# Designing a minibinder against the nickel-type superoxide dismutase maturation protease from Streptomyces

Target sequence: MGEQGRETRAPFGIAEVTGRSMYPTLRHGDQLLVHHGAELRPGDVAVLRHPLQQDLLIVKRLAEHRAGGWWVLGDNPDGEVVDSRAFGPVPDELVLARVRARYRPMLPGRRRTPLYVASWAVSALRPVSTDRSVSRRLRAR

Starting minibinder: QEYLSEEEKKRAKELEKKLRELAKEKGIKLFIQGIRSPKDYEELIRVLKEGEKFLTPGRYPLPNGVTIFVKPDGTVIVINPKLDSVTLPPQ

Folding the sequences together gives this model.
């Protein structure tokens, strides 16, 4: 439940990831614990409105704050990510929430052997860490 | 989850190469979130080949929810929510 006695939006929410722009940090199908109104720092992972299509939400890593807003990058090393390299800095008002944790459901259609279930139980829920160096290295590729 | 066969993945890579070669030939800076469907690449190639309109700055929605943005400097950005988005449940 959200905060009691308030008419405002709850500080925490759930979001579901589609796509691979944050691989390996986040994968398609991950469910994210998002913290609305959290203080944002370089290296945090955040949910934001796409600056070119503001009814679309995306998740990216905040690399640094620049004039005009946050420079955001995807974690995926393939270089296929559309991020600030394409659309420039993201104004602060479009960055909505910090990602605190991700829950990774069991894959649909995968056999649920005891080994798979045990592996899943150990790793399904993890915090999402701030990372200032990994984003820079992924961008240089 | 991906629903593409290995053959479809290979074809998608071939089409991506063709699309990027076409963009280079036309002098277009092209940014694509890793589109994985051959059908999506074929549609983009068609639009790029036919499109004097494609070079005019603007927003060009396509079938199946893909949007093409052409920036004033001629840069083309492809947005596909099925390949890069998050979804919030209703509150």
């Amino acid at each position: 439940m959200g905060e009691q006695g308030r008419e405002t939006r709850a500080p925490f929410g759930i979001a579901e990831v589609t796509g691979r722009s944050m691989y390996p940090t986040l994968r398609h199908g991950d469910q994210l614990l998002v913290h609305h109104g959290a203080e944002l720092r370089p290296g945090d992972v955040a949910v934001l409105r796409h600056p070119l299509q503001q009814d679309l939400l995306i998740v990216k890593r905040l690399a640094e704050h620049r004039a005009g807003g946050w420079w955001v990058l995807g974690d995926n090393p393939d270089g296929e990510v559309v991020d600030s390299r394409a659309f420039g800095p993201v104004p602060d008002e479009l960055v909505l929430a910090r990602v605190r944790a991700r829950y990774r459901p069991m894959l649909p259609g995968r056999r649920r052997t005891p080994l798979y279930v045990a592996s899943w139980a150990v790793s399904a829920l993890r915090p999402v860490s701030t990372d200032r160096s990994v984003s820079r290295r992924l961008r240089a590729r | 989850q991906e629903y593409l066969s290995e053959e479809e993945k290979k074809r998608a890579k071939e089409l991506e190469k063709k699309l990027r070669e076409l963009a280079k030939e036309k002098g277009i800076k092209l940014f694509i979130q890793g589109i994985r469907s051959p059908k999506d690449y074929e549609e983009l190639i068609r639009v790029l080949k036919e499109g004097e309109k494609f070079l005019t700055p603007g927003r060009y929605p396509l079938p199946n929810g893909v949007t093409i943005f052409v920036k004033p400097d001629g840069t083309v950005i492809v947005i596909n929510p099925k390949l890069d988005s998050v979804t919030l449940p209703p509150q």

All structures and changes in binding described here come from computation, and none has been checked by experiment.

## The edge strand and its neighbours

We begin with S85D. In the starting design, our reference, the binder's Ser85 pairs its backbone with target Thr18. The replacement is predicted to impair binding. Aspartate adds hydrogen bonds and a salt bridge to target Lys60, while binder Pro81 loses target Leu56. Perhaps another acid beside the binder's Asp84 costs more than those bonds return.

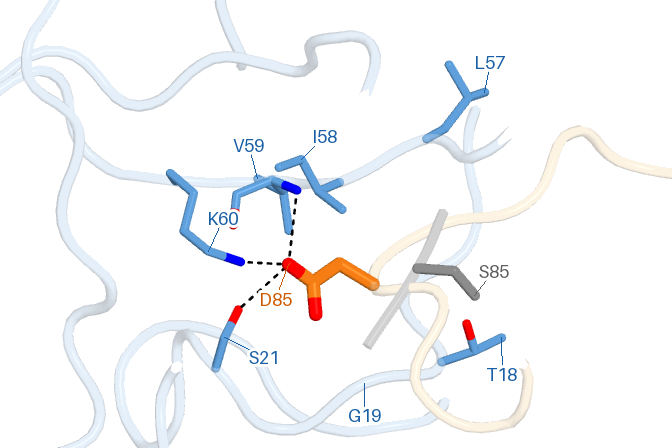
S85D near target Thr18, Ser21 and Lys60, with the old side chain gray, the new one orange and target residues blue. In every panel, a dashed line is a polar contact in that particular model; the text goes by what most predictions agree on, which may be fewer bonds.

Next door, we try V86Y. The binder's Val86 nestles among target Val17, Val47, Leu57, Ile58 and Val59, and its backbone bonds to Leu57. Predicted affinity falls sharply. No reliable bound structure emerges, so we can only suspect that tyrosine is too bulky for this hollow.

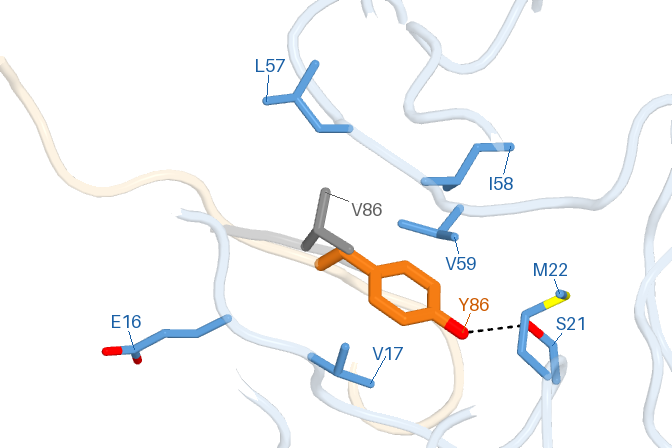
V86Y with target Val17, Leu57, Ile58 and Val59.

V86T gives that same enclosed valine a hydroxyl in place of a methyl. This variant is a poorer predicted binder. Threonine keeps the backbone bond to target Leu57 but loses Val17 and Val47, among others. The shape is similar, so the likely cost is a polar group in oily surroundings.

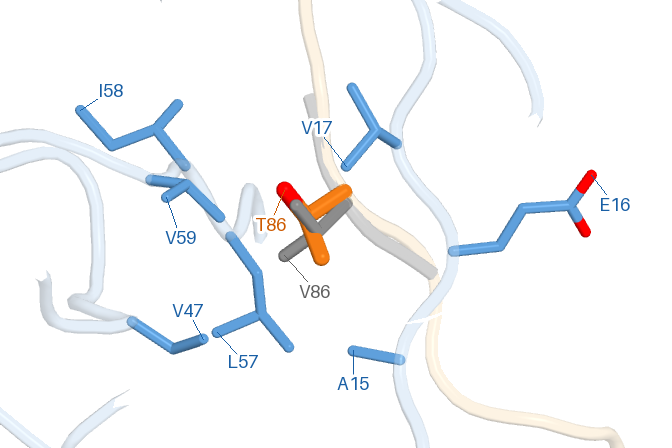
V86T with target Val17, Val47, Leu57 and Val59.

Moving to the adjacent binder strand, I77Y replaces an isoleucine resting against target Leu52, Ala86 and Phe87. It is predicted to be deleterious. Tyrosine keeps those partners and hydrogen-bonds to the Ala86 backbone, but binder Lys71 loses its own bond there, and binder Phe31 leaves target Arg85. The ring may unsettle its neighbours.

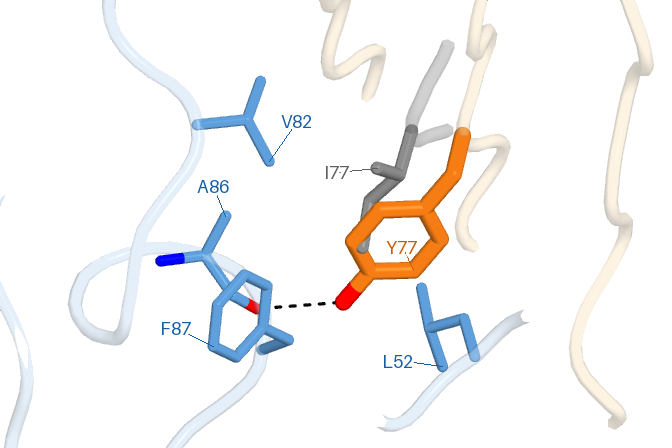
I77Y beside target Leu52, Ala86 and Phe87.

## Around target Ser21 and Val82

Now consider D84H. The binder's Asp84 hydrogen-bonds to target Ser21 and forms a salt bridge with Lys60. Predicted affinity falls. Histidine makes neither interaction and only grazes target Thr18, Leu56 and Ile58, suggesting that the negative charge matters here.

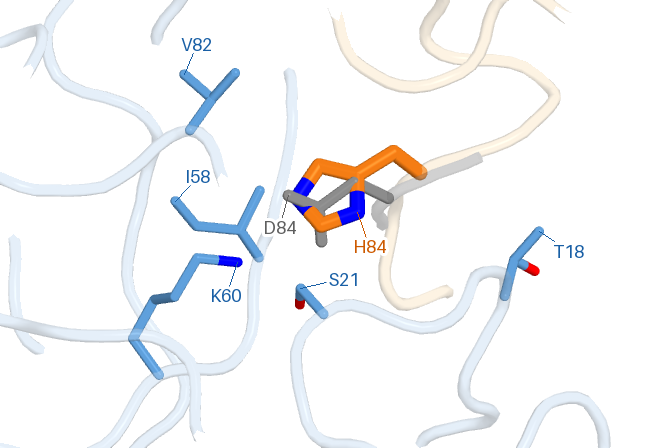
D84H near target Thr18, Ser21 and Lys60.

With Q33E, we alter a binder glutamine that lies against target Val82 and bonds to its backbone. The replacement is predicted to improve binding, and this variant becomes the reference. Glutamate keeps both interactions and also touches target Val81. Since the side chains are nearly identical in shape, charge is a plausible cause, though no salt bridge appears in this model.

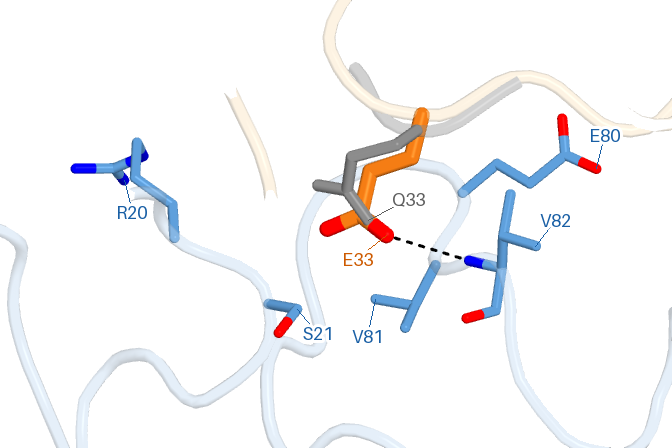
Q33E beside target Val81 and Val82.

The following variant combines E33Q with S85T. The binder's Glu33 contacts target Val81 and Val82, while its Ser85 pairs with the Thr18 backbone. The combination is inferior by the score, although both positions keep their contacts. Undoing Q33E presumably contributes, and we cannot separate out the effect of threonine.

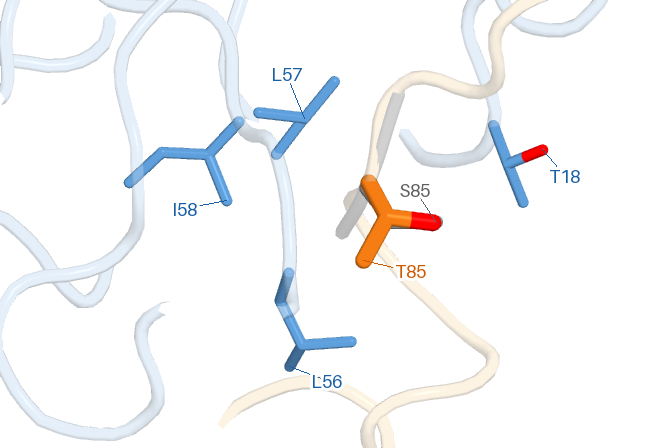
S85T near target Thr18, Leu56, Leu57 and Ile58.

## The patch around target Ala86

I77L swaps the binder isoleucine against target Leu52, Ala86 and Phe87 for its isomer. The result is a much poorer predicted binder. Leucine touches the same residues, so the contacts do not explain the drop. Isoleucine's branching next to the backbone may better suit both the strand and the local fit.

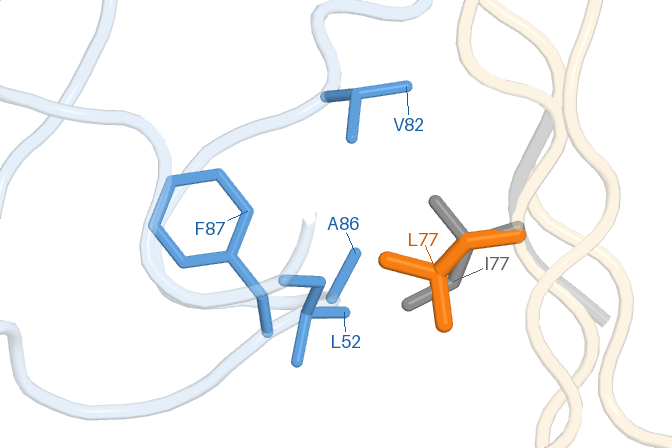
I77L with target Leu52, Ala86 and Phe87.

F31L removes a binder ring that leans on target Arg85 and Ala86. It is predicted to impair binding. Leucine retains only Ala86, and binder Ile77 loses target Leu52 and Phe87, although binder Thr67 gains a hydrogen bond to target Gln53. A broad ring may help seat this whole face.

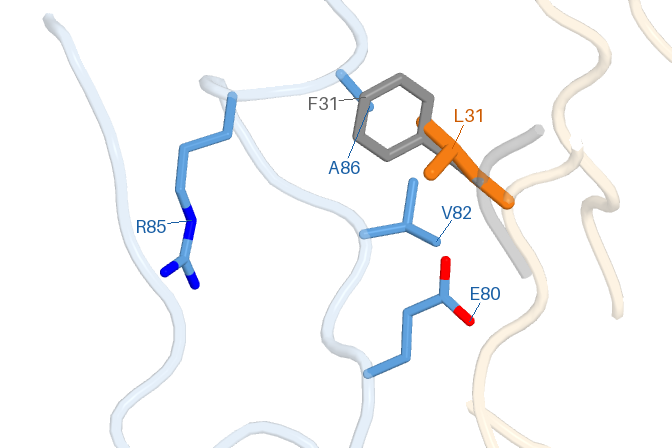
F31L near target Arg85 and Ala86.

## Along the target's Ile14 to Ser21 stretch

At the rim, K82H replaces a binder loop lysine that just brushes target Thr18. Predicted affinity falls. Histidine makes the same faint contact, leaving the interface with no explanation to offer.

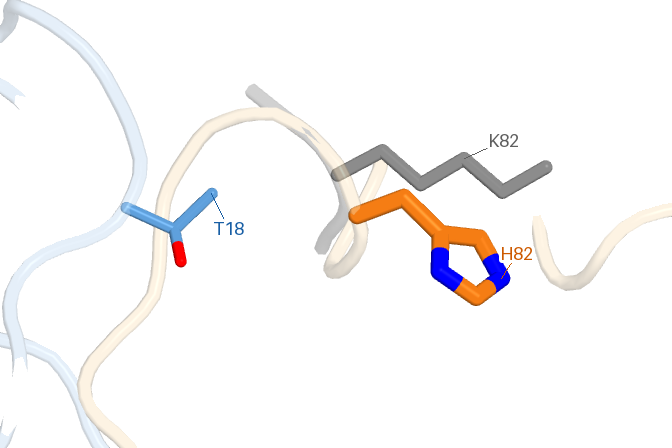
K82H beside target Thr18.

Now I77V and V86S arrive together. Binder Ile77 meets target Leu52, Ala86 and Phe87, while binder Val86 fills the hollow beside target Leu57 and Val59. The pair is predicted to be strongly deleterious. Valine loses Phe87, and serine leaves the hollow for target Thr18 and Leu56. Binder Thr87 also loses its backbone pairing with target Glu16. The strand seems to slip, though we cannot assign the loss to either replacement alone.

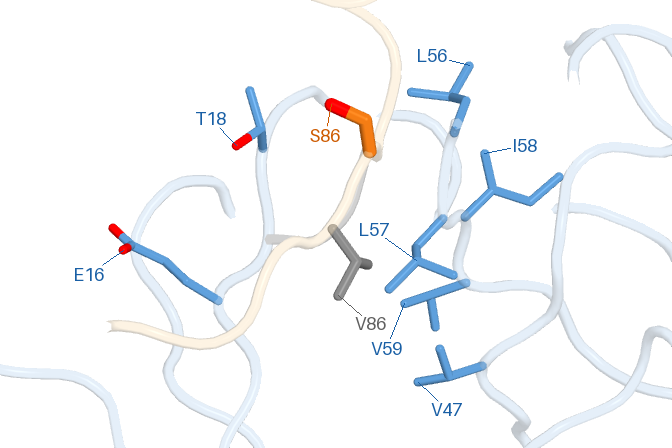
V86S with target Thr18, Leu56, Leu57 and Val59.

L83E and P89K flank the binder's edge strand. Its Leu83 skims target Thr18, Gly19 and Arg20, and its Pro89 rests on target Ile14. Predicted affinity rises, and we carry both into the reference. Glu83 remains peripheral, while Lys89 pairs with the Ile14 backbone and forms a salt bridge to target Glu16. Binder Phe31 and Ile32 also pick up target Glu80. Lysine supplies the backbone NH that proline lacks, which could extend the strand pairing, but neither replacement is tested alone.

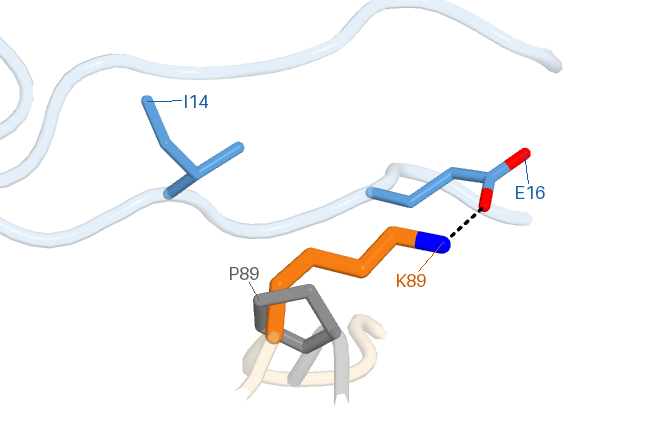
P89K beside target Ile14 and Glu16.

V86F returns us to the binder valine among target Val17, Val47, Leu57, Ile58 and Val59. It is predicted to impair binding severely. Phenylalanine keeps the Leu57 backbone bond and reaches target Ala15 and Glu16, but loses Val47. Together with the tyrosine and threonine results, this suggests a site selective for both small size and nonpolar character.

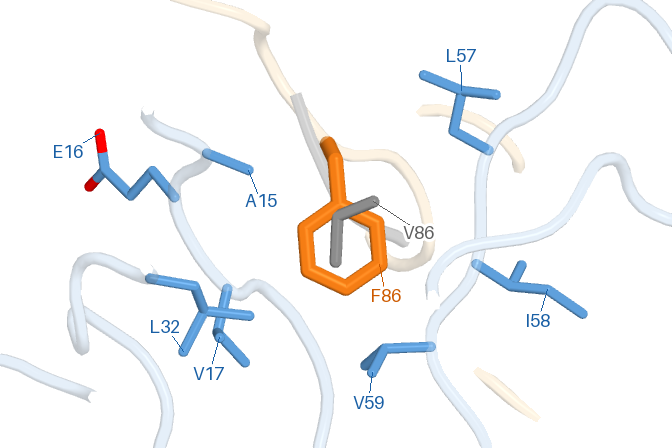
V86F with target Ala15, Val17, Leu57 and Val59.

## Target Lys60 and its surroundings

D84E lengthens the binder acid that engages target Ser21 and Lys60. This variant is a better predicted binder and becomes the reference. Glutamate keeps both interactions, touches target Gly19 and hydrogen-bonds to the backbones of Arg20 and Ser21. Binder Glu33 now pairs with Lys60 too, although contacts with target Glu80 and Val17 are lost. The extra methylene probably lets the carboxylate settle into the target's loop.

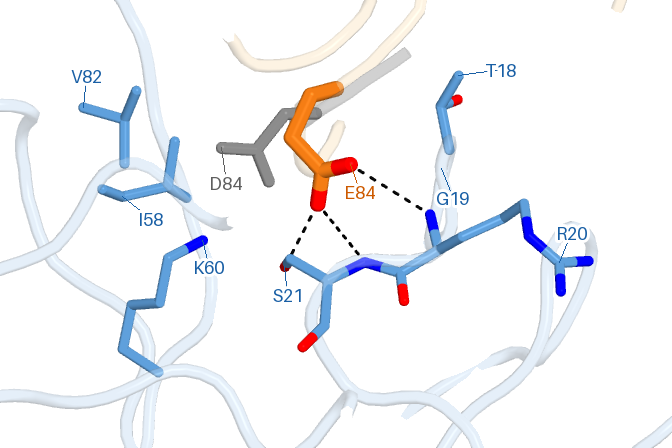
D84E with target Gly19, Arg20, Ser21 and Lys60.

E84Y puts a ring in place of that glutamate, held between the target's Gly19 to Ser21 loop and Lys60. It is predicted to be deleterious. Tyrosine turns toward target His50, Ile58 and Val82, and the salt bridges to Lys60 disappear, including that from binder Glu33. As with histidine, a ring apparently cannot stand in for the acid.

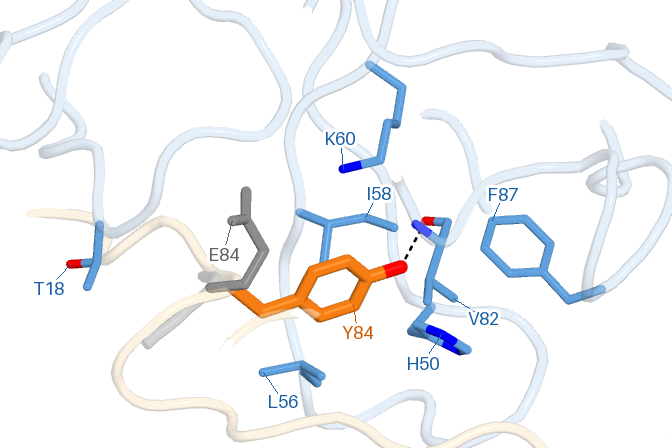
E84Y with target His50, Ile58, Lys60 and Val82.

F31W enlarges the binder ring lying against target Arg85 and Ala86. The replacement is predicted to be neutral, so the reference keeps phenylalanine. Tryptophan holds both partners and adds target Glu80, while binder Glu33 loses its salt bridge to target Lys60. These gains and losses may cancel.

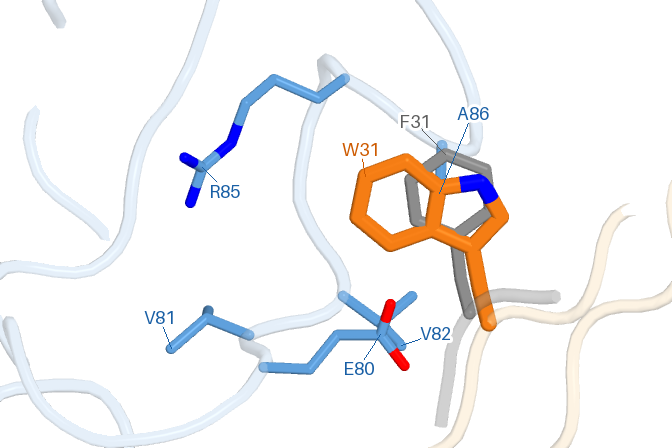
F31W beside target Glu80, Arg85 and Ala86.

## What this target wants from a binder

The best design carries Q33E, L83E, D84E and P89K. It is a far better predicted binder than the starting design, and its interface is modelled with confidence.

Final sequence: QEYLSEEEKKRAKELEKKLRELAKEKGIKLFIEGIRSPKDYEELIRVLKEGEKFLTPGRYPLPNGVTIFVKPDGTVIVINPKEESVTLKPQ

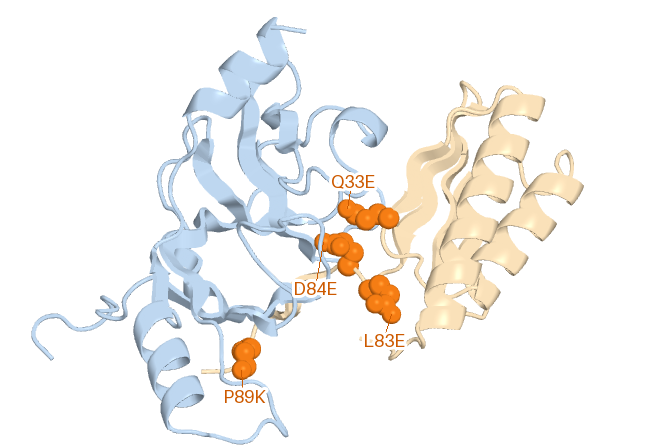
The final complex, with the target pale blue, the binder pale orange and side chains that differ from the start as orange spheres.

The predictions favor an edge strand, binder positions 85 to 89, whose backbone pairs with target Thr18, Leu57, Glu16 and Ile14. Its anchor is the small, nonpolar Val86, where both aromatic rings and a polar substitute fare worse. Serine is preferable to aspartate at binder position 85. Lys89 and Glu83 are favored as a pair, with Lys89 retaining its backbone bond in the final model but not its salt bridge.

Near target Lys60, the predictions favor glutamates at binder positions 33 and 84, the latter also reaching the loop around target Ser21. Against the target's Ala86 patch, they favor isoleucine at binder position 77 and an aromatic residue at 31.

They argue against rings at binder position 84, tyrosine or leucine at 77, leucine at 31 and histidine at 82. Throughout, added contacts alone are a poor guide to predicted affinity, and fit and charge appear to matter more.